# Nanobody variants against a DUF4031 domain-containing protein

The nanobody covered a mostly helical surface, bordered by a short strand and loops, on a DUF4031 domain-containing protein from Alphaproteobacteria. All structures and outcomes described here were predicted by a model, and none was measured.

Target sequence: MAVYVDQPLFPFGRMVMCHMWADSLDELHAMADRLGLKRAWFQCPPKASWEHYDVSKGVRAKALAFGAIETDRYGAVYFVAQREGRTEVVERIDRVRQQAAEDALAEQLSQVEASP

Starting nanobody: EVQLLESGGGEVQPGGSLRLSCAASGFTFSGYQLHWYRQAPGKQREWVSTISESGSTSYAESVKGRFTISRDNAKNTLYLQMSSLRAEDTAVYYCARVNLYPINGFVWGQGTLVTVKP

Here is the predicted structure of the unmutated complex.
């Protein structure tokens, strides 16, 4: 079972929200049931570009505790691109992620070398 | 607790082969990009290979055509098949999971030493 959450970066009223989606609707709705979400809050095509729930930071934390996978800012686009067979988009994101990992390593090593 | 445990290192002659393994625990393995890095004595840790969640692979130029990264999501294990080994491949090899948001660094294994005899 794979359920995903992205970054809690978009405001909605006094809350900051993120998206929650899954490999299958059964997995998504099972997680939503565990979290106490209403089916009426489910979003899907054509109104949304993919099947998901909007969740608050608190609900996101519970989803992570239940085994949801944290994704970066590319999570939803990557998921949709894989499903649609858009290998060029997947490969571009893989390269961006790899460069970000190399940059993070260089930063980490600079900090370690400066420590006693 | 997230843990990565490398194994399979050892001594090998030039042109030889080794298969490294990385046993993972404490996270949903199938949902993460996974990496191999290596560090030769006196050098900085360098990227070797990456495998994405979808199974897409990429390689450093120095190992392309000789190394193959793979994953077995049912066993929570990452692999590096090394062939046509050269003296410059001598290093401690690390598997890694990188968290890119929030940026909180890397989860590293303890490493496994590969020595290619001169």
């Amino acid at each position: 079972m794979a359920v995903y959450v992205d970054q809690p970066l978009f405001p909605f009223g006094r809350m900051v929200m993120c998206h929650m989606w899954a490999d299958s609707l059964d997995e998504l709705h099972a997680m939503a049931d565990r979290l106490g979400l209403k089916r009426a809050w489910f979003q899907c095509p054509p109104k949304a570009s993919w099947e998901h729930y909007d969740v608050s930071k608190g609900v996101r934390a519970k989803a992570l505790a239940f085994g949801a996978i944290e994704t970066d800012r590319y999570g939803a686009v990557y998921f949709v691109a894989q499903r649609e067979g858009r290998t060029e988009v997947v490969e571009r994101i893989d390269r961006v992620r790899q460069q970000a990992a190399e940059d993070a390593l260089a930063e980490q090593l600079s900090q370690v070398e400066a420590s006693p | 607790e997230v843990q990565l445990l490398e194994s399979g290192g050892g001594e090998v002659q030039p042109g030889g082969s080794l298969r490294l393994s990385c046993a993972a625990s404490g996270f949903t393995f199938s949902g993460y990009q996974l990496h191999w890095y290596r560090q030769a004595p006196g050098k900085q840790r360098e990227w070797v290979s990456t495998i994405s969640e979808s199974g897409s692979t990429s390689y450093a130029e120095s190992v392309k055509g000789r190394f193959t990264i793979s994953r077995d999501n049912a066993k929570n294990t990452l692999y590096l098949q090394m062939s046509s080994l050269r003296a410059e491949d001598t290093a401690v090899y690390y598997c890694a999971r990188v968290n890119l948001y929030p940026i909180n660094g890397f989860v590293w294994g303890q490493g496994t030493l590969v020595t290619v005899k001169p």

Numbering runs sequentially along each chain rather than by an antibody scheme, and residues belong to the binder unless marked as the target's. At the start, CDR1 lay against target I69, CDR2 met target Y78, Q82 and R97, and CDR3 and the framework covered the target helix from R97 to L105. Each step was compared with the parent sequence, the best design up to that point.

## Step 1: G31→D and Y32→I

G31→D with Y32→I, both in CDR1, scored below the parent sequence. G31 had grazed target I69 while Y32 rested against it. The variant could not be placed reliably, so the contacts did not show whether the added charge or the branched side chain was responsible.

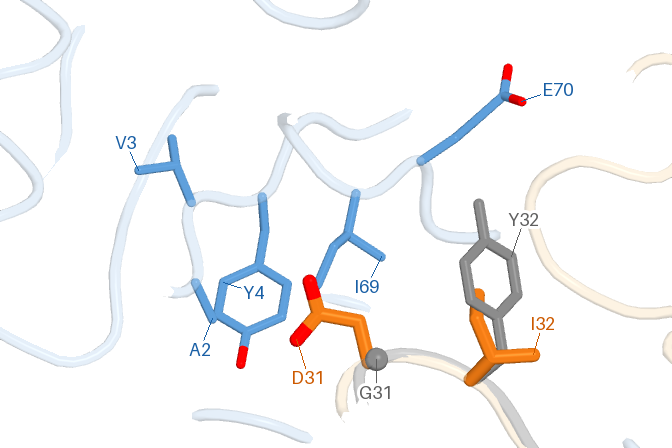
G31→D and Y32→I are laid onto the parent pose near target Y4, I69 and E70, with old side chains gray, new ones orange and target residues blue. Each close-up shows one of several predicted models, with close polar atoms joined by dashes; the text follows the consensus of the predictions, so the two can differ.

## Step 2: Y32→W and S56→T

Y32→W in CDR1 and S56→T in CDR2 together scored below the parent sequence. Y32 had leaned on target I69, and S56 had only brushed target V90 and D94. Tryptophan may have been too bulky beside the strand, but no dependable pose emerged to confirm this.

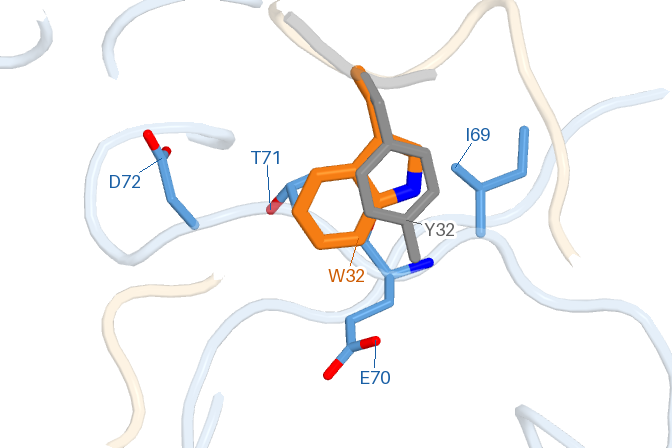
Y32→W is shown beside target I69, E70, T71 and D72.

## Step 3: L100→I and Y101→K

The CDR3 edits L100→I and Y101→K scored below the parent sequence. L100 had lain against target R97, and Y101 against target Q7. The edits moved a branch nearer the backbone and exchanged a ring for a flexible cation. Either could have disturbed packing, though the new arrangement was uncertain.

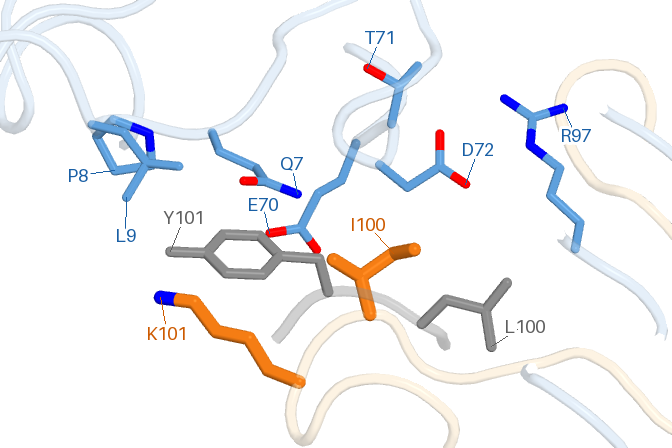
L100→I and Y101→K are overlaid on the parent pose near target Q7, L9, E70 and R97.

## Step 4: T28→Q and T50→N

With T28→Q in CDR1 and T50→N in CDR2, the variant scored below the parent sequence. T28 had contacted target I69, and T50 had hydrogen-bonded to target Q98. Amides also form hydrogen bonds, but their reach and shape may have fitted less well. The variant's position remained unresolved.

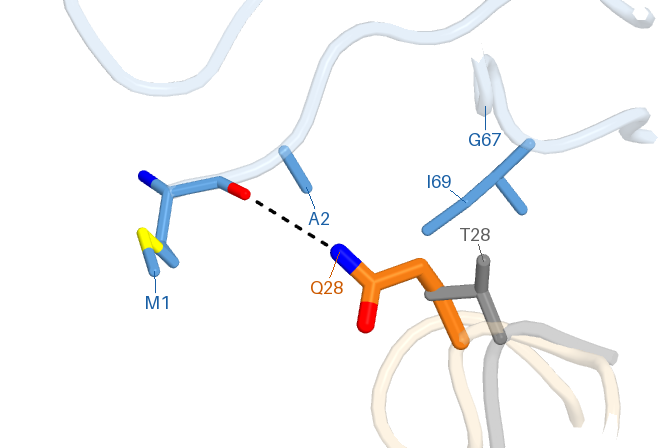
T28→Q appears with target M1, A2, G67 and I69.

## Step 5: Y32→N and S54→K

Pairing Y32→N with the CDR2 edit S54→K gave a design that scored below the parent sequence. Y32 had met target I69 and S54 had met target Q82, but neither replacement could be located with confidence. Asparagine offered the strand less nonpolar surface, and lysine added length and charge, both plausible costs.

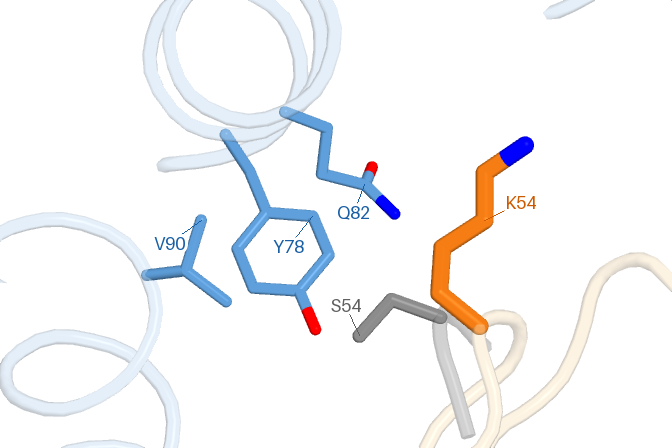
S54→K is laid onto the parent pose beside target Y78, Q82 and V90.

## Step 6: S56→A and F106→W

S56→A and the CDR3 edit F106→W scored below the parent sequence. S56 had been peripheral, whereas F106 had nestled against target A101, A104 and L105. A larger ring may have overfilled that nonpolar patch, although the edits were not separated and the variant had no reliable pose.

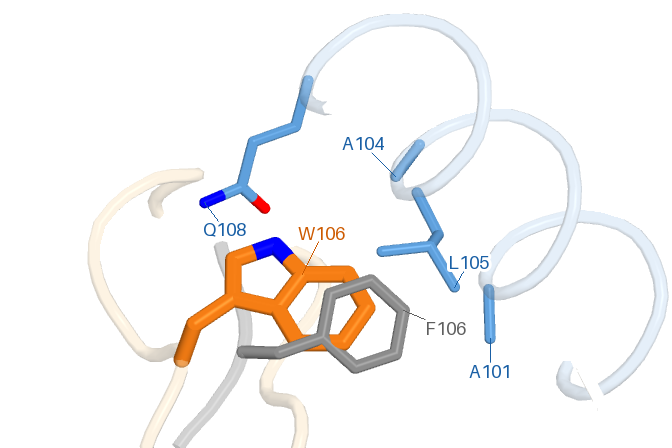
F106→W is drawn against target A101, A104, L105 and Q108.

## Step 7: T50→K and Y101→L

The variant carrying T50→K and Y101→L scored below the parent sequence. The edits removed the hydroxyl group at position 50, where the binder hydrogen-bonded to target Q98, and the ring beside target Q7. Lysine may have been too long for threonine's place, but no trustworthy arrangement was predicted.

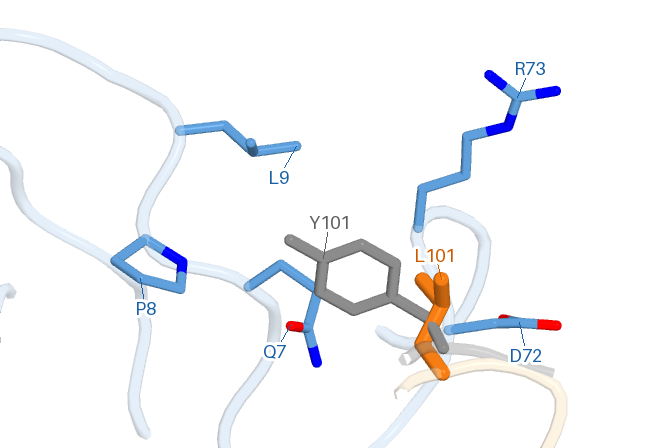
Y101→L is shown among target Q7, P8, L9, D72 and R73.

## Step 8: S54→Q and Y101→R

S54→Q combined with Y101→R scored below the parent sequence. Long, flexible side chains replaced the serine at target Q82 and the ring at target Q7, and the binder's placement became uncertain. As in step 3, a cation at position 101 accompanied a decline without being isolated as its cause.

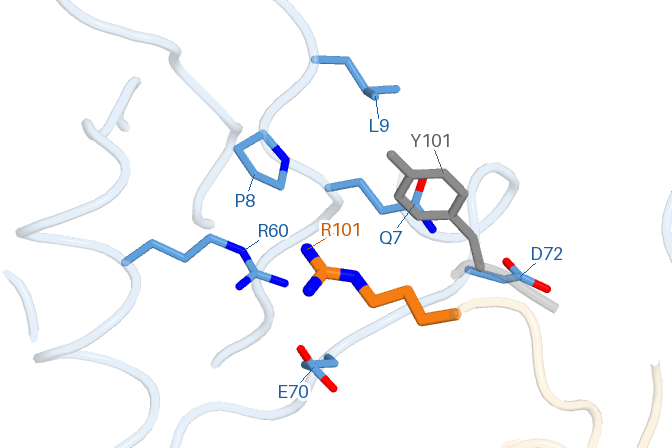
Y101→R appears near target Q7, L9, R60, E70 and D72.

## Step 9: Q33→R and S54→I

After Q33→R in CDR1 and S54→I, the design scored below the parent sequence. Q33 had lightly touched target D94 and R97, while S54 had sat against target Q82. Arginine could have been repelled by target R97 despite the nearby acid, but without a settled pose this remained conjecture.

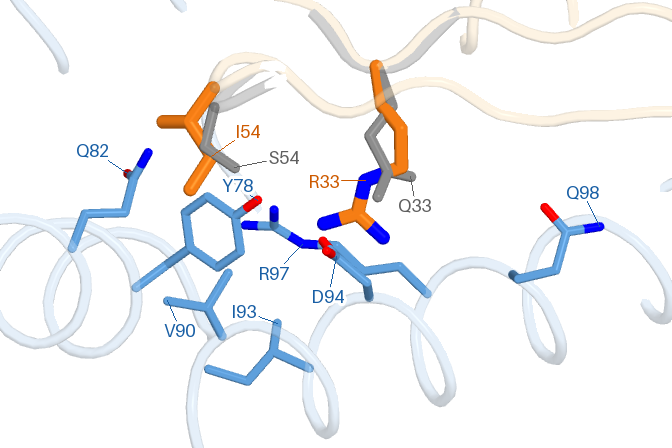
Q33→R and S54→I are superimposed on the parent pose near target Y78, Q82, D94 and R97.

## Step 10: E53→W and L100→V

E53→W in CDR2, together with L100→V, scored below the parent sequence. Both original residues had engaged target R97, E53 through a salt bridge and L100 through packing. Removing the charge and shortening the leucine plausibly left that arginine poorly matched, though the new contacts could not be established.

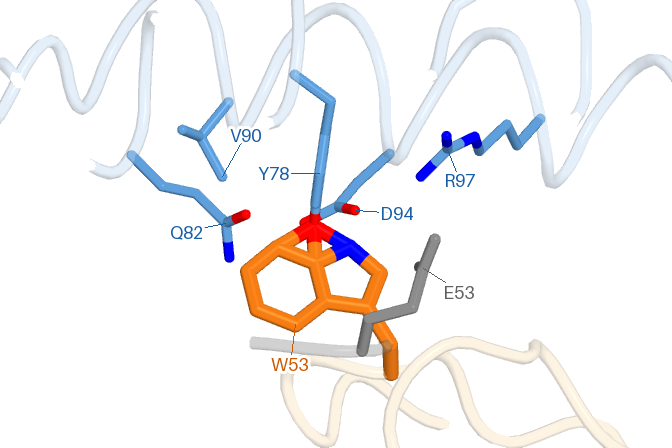
E53→W is shown with target Y78, Q82, D94 and R97.

## Step 11: Q33→M and P102→I

Q33→M with the CDR3 edit P102→I scored about level with the parent sequence, which was retained. M33 lay more fully against target D94 and R97 than glutamine had, while position 102 made no consistent target contact as either residue. The extra packing brought no evident net benefit.

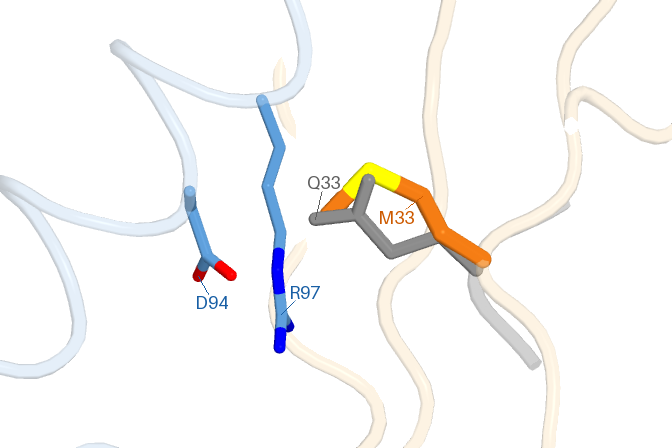
Q33→M is drawn beside target D94 and R97.

## Step 12: Y32→L and S54→V

The variant with Y32→L and S54→V scored far above the parent sequence and replaced it. Where Y32 had rested on target I69, L32 only skimmed target E70 and T71. V54 kept the contact with target Q82 and added one with the ring of target Y78.

The pose also shifted. L100 reached target E70, Y101 reached target L9, and framework W108 gained a hydrogen bond to target Q108, while H35 and W47 lost theirs to target Q98. The gain may have come from this reseating more than from either side chain's own contacts, and neither edit was tested alone.

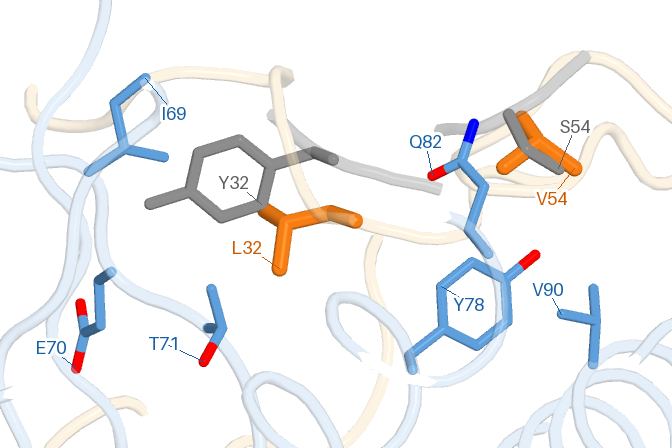
Y32→L and S54→V are shown with target I69, E70, T71, Y78 and Q82.

## Step 13: S52→N and E53→K

The CDR2 edits S52→N and E53→K scored below the new parent sequence. E53 had lain against target Y78 and formed a salt bridge with target R97, whereas K53 found no steady partner. The binder adopted a different pose. Position 52 left the fringe of target Y78 and D94, instead hydrogen-bonding to the backbone of target G67 and A68 and touching target I69. Charge reversal beside the arginine may have driven the move.

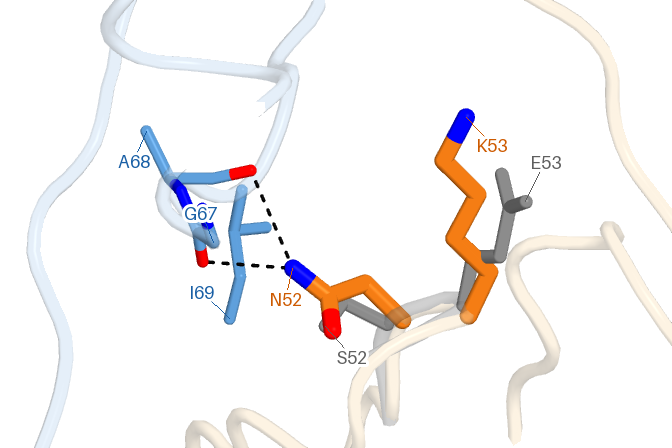
S52→N and E53→K are shown near target G67, A68 and I69, with the old binder laid onto the new pose.

## Step 14: S52→T and E53→D

With S52→T and E53→D, the design scored far below the parent sequence. S52 had only grazed target Y78 and D94, while E53 had engaged target Y78 and R97. Aspartate kept the charge but was one carbon shorter, perhaps too short for the salt bridge. No reliable pose was available to check.

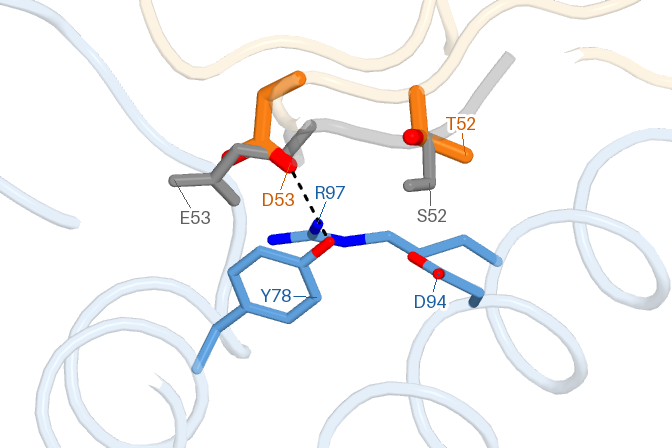
S52→T and E53→D appear beside target Y78, D94 and R97.

## Step 15: E53→W and V98→W

E53→W plus the CDR3 edit V98→W scored far below the parent sequence. The acid paired with target R97 was removed, and a large ring replaced the compact valine against target A101. Lost charge pairing and crowding were both possible explanations, as the variant could not be positioned confidently.

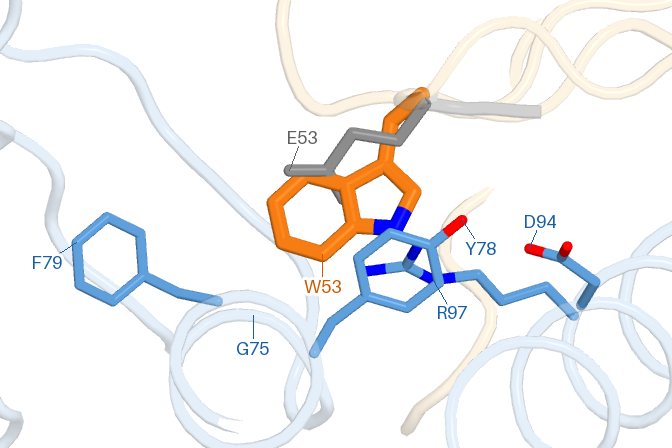
E53→W is overlaid on the parent pose among target Y78, F79, D94 and R97.

## Step 16: S52→T and V54→S

S52→T with V54→S scored above the parent sequence, and both edits were carried forward. T52 settled against target D94, which serine had only brushed. S54 gave up valine's contact with target Q82 but stayed against target Y78, now hydrogen-bonding to it through both backbone and side chain. Elsewhere, Q33 gained a hydrogen bond to target Q98 as W47 lost its packing there.

Small hydroxyl-bearing residues appeared to suit this polar patch. Since T52 was accommodated here, E53→D became the likelier cause of the drop in step 14, although position 54 also differed.

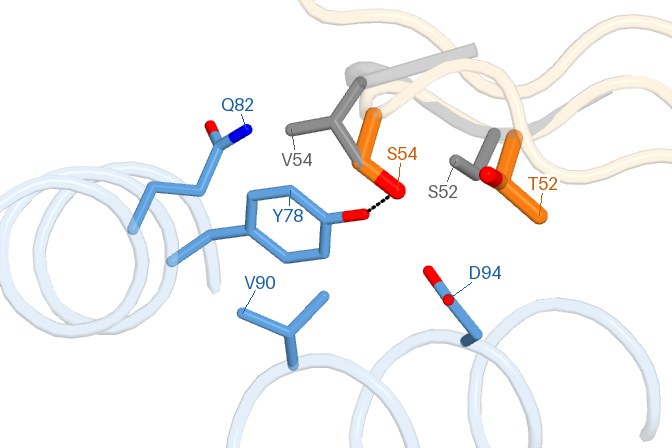
S52→T and V54→S are drawn with target Y78, Q82, V90 and D94.

## Step 17: T52→R and N104→V

T52→R and the CDR3 edit N104→V together scored far below the parent sequence. R52 kept the contact with target D94 and added a salt bridge, and V104 met target A104 more fully than asparagine had. L32 and W47 also gained packing against target I69 and Q98, respectively.

However, target Q98 lost its hydrogen bond from Q33 and its packing with T50, and the S54 backbone bond to target Y78 disappeared. Accommodating arginine may have disrupted more than the salt bridge repaid, though V104 could not be ruled out.

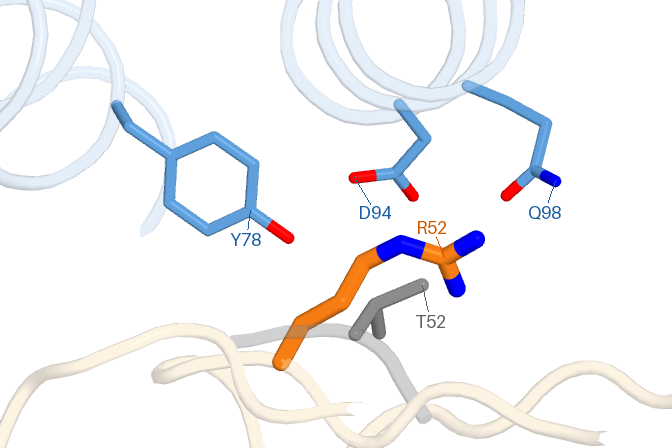
T52→R is shown beside target Y78, D94 and Q98.

## Step 18: E53→L and Y101→L

The pair E53→L and Y101→L scored far below the parent sequence. L53 still touched target Y78 and R97 but could form no salt bridge. L101 kept tyrosine's contacts with target Q7 and L9 and added target P8. L100 exchanged target T71 for target Q7, and W47 regained contact with target Q98. With packing largely preserved, the missing charge pair was the simplest inference, although Y101→L had also accompanied the decline in step 7.

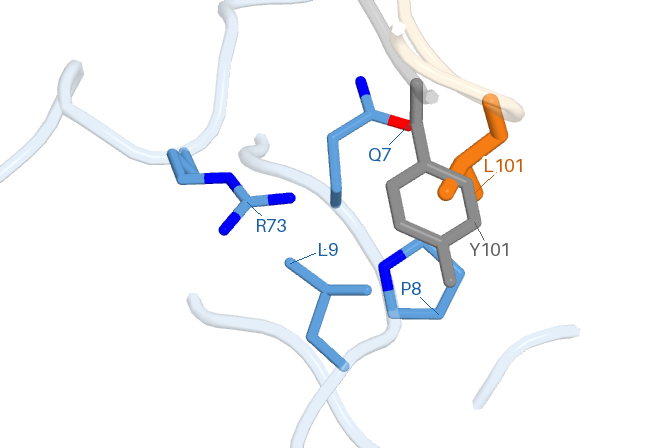
Y101→L appears with target Q7, P8, L9 and R73.

## The resulting design

The best design overall came from step 16: EVQLLESGGGEVQPGGSLRLSCAASGFTFSGLQLHWYRQAPGKQREWVSTITESGSTSYAESVKGRFTISRDNAKNTLYLQMSSLRAEDTAVYYCARVNLYPINGFVWGQGTLVTVKP

It scored far above the start, and its interface was predicted with moderate confidence. Because position 54 had returned to serine, it differed from the start only by Y32→L and S52→T, so V54 was not needed for the overall gain.

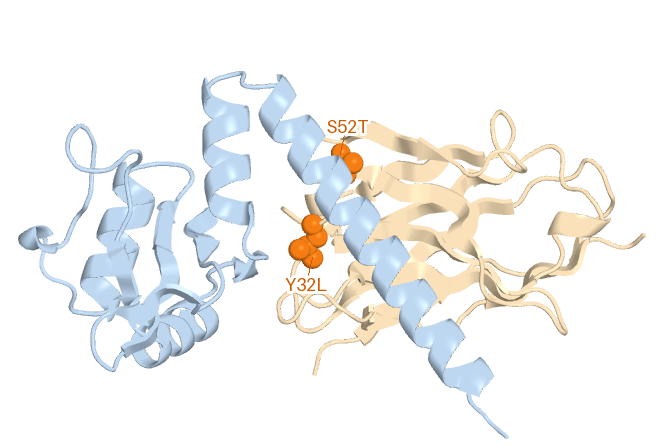
The whole final complex shows the target in pale blue, the binder in pale orange and the side chains that differ from the start as orange spheres.

## What this target wants from a binder

The predictions favored glutamate at position 53, lying against target Y78 and pairing with target R97. They favored small hydroxyl-bearing neighbours, T52 against target D94 and S54 hydrogen-bonded to target Y78, with Q33 and T50 as polar partners for target Q98. At position 32, leucine accompanied the large gain despite making little contact itself.

Nonpolar and aromatic side chains covered the helix in the preferred model: V98 on target A101, F106 across target A101, A104 and L105, and framework Y37 and W108 on target L105. W108 and Q44 added hydrogen bonds to target Q108 and E113, respectively, although the framework was never varied. At the edge, T28 met target I69, L100 met target E70 through D72, and Y101 met target Q7 and L9.

The predictions disfavored every variant that shortened, neutralized or reversed the acid at 53, or replaced T50, L100 or Y101. The same held for arginine at 52, long side chains at 54, and tryptophan at 32, 98 or 106. All edits came in pairs, so these preferences remained inferences. Overall, the predictions favored keeping the salt bridge to target R97 and the close fit around it over adding bulk.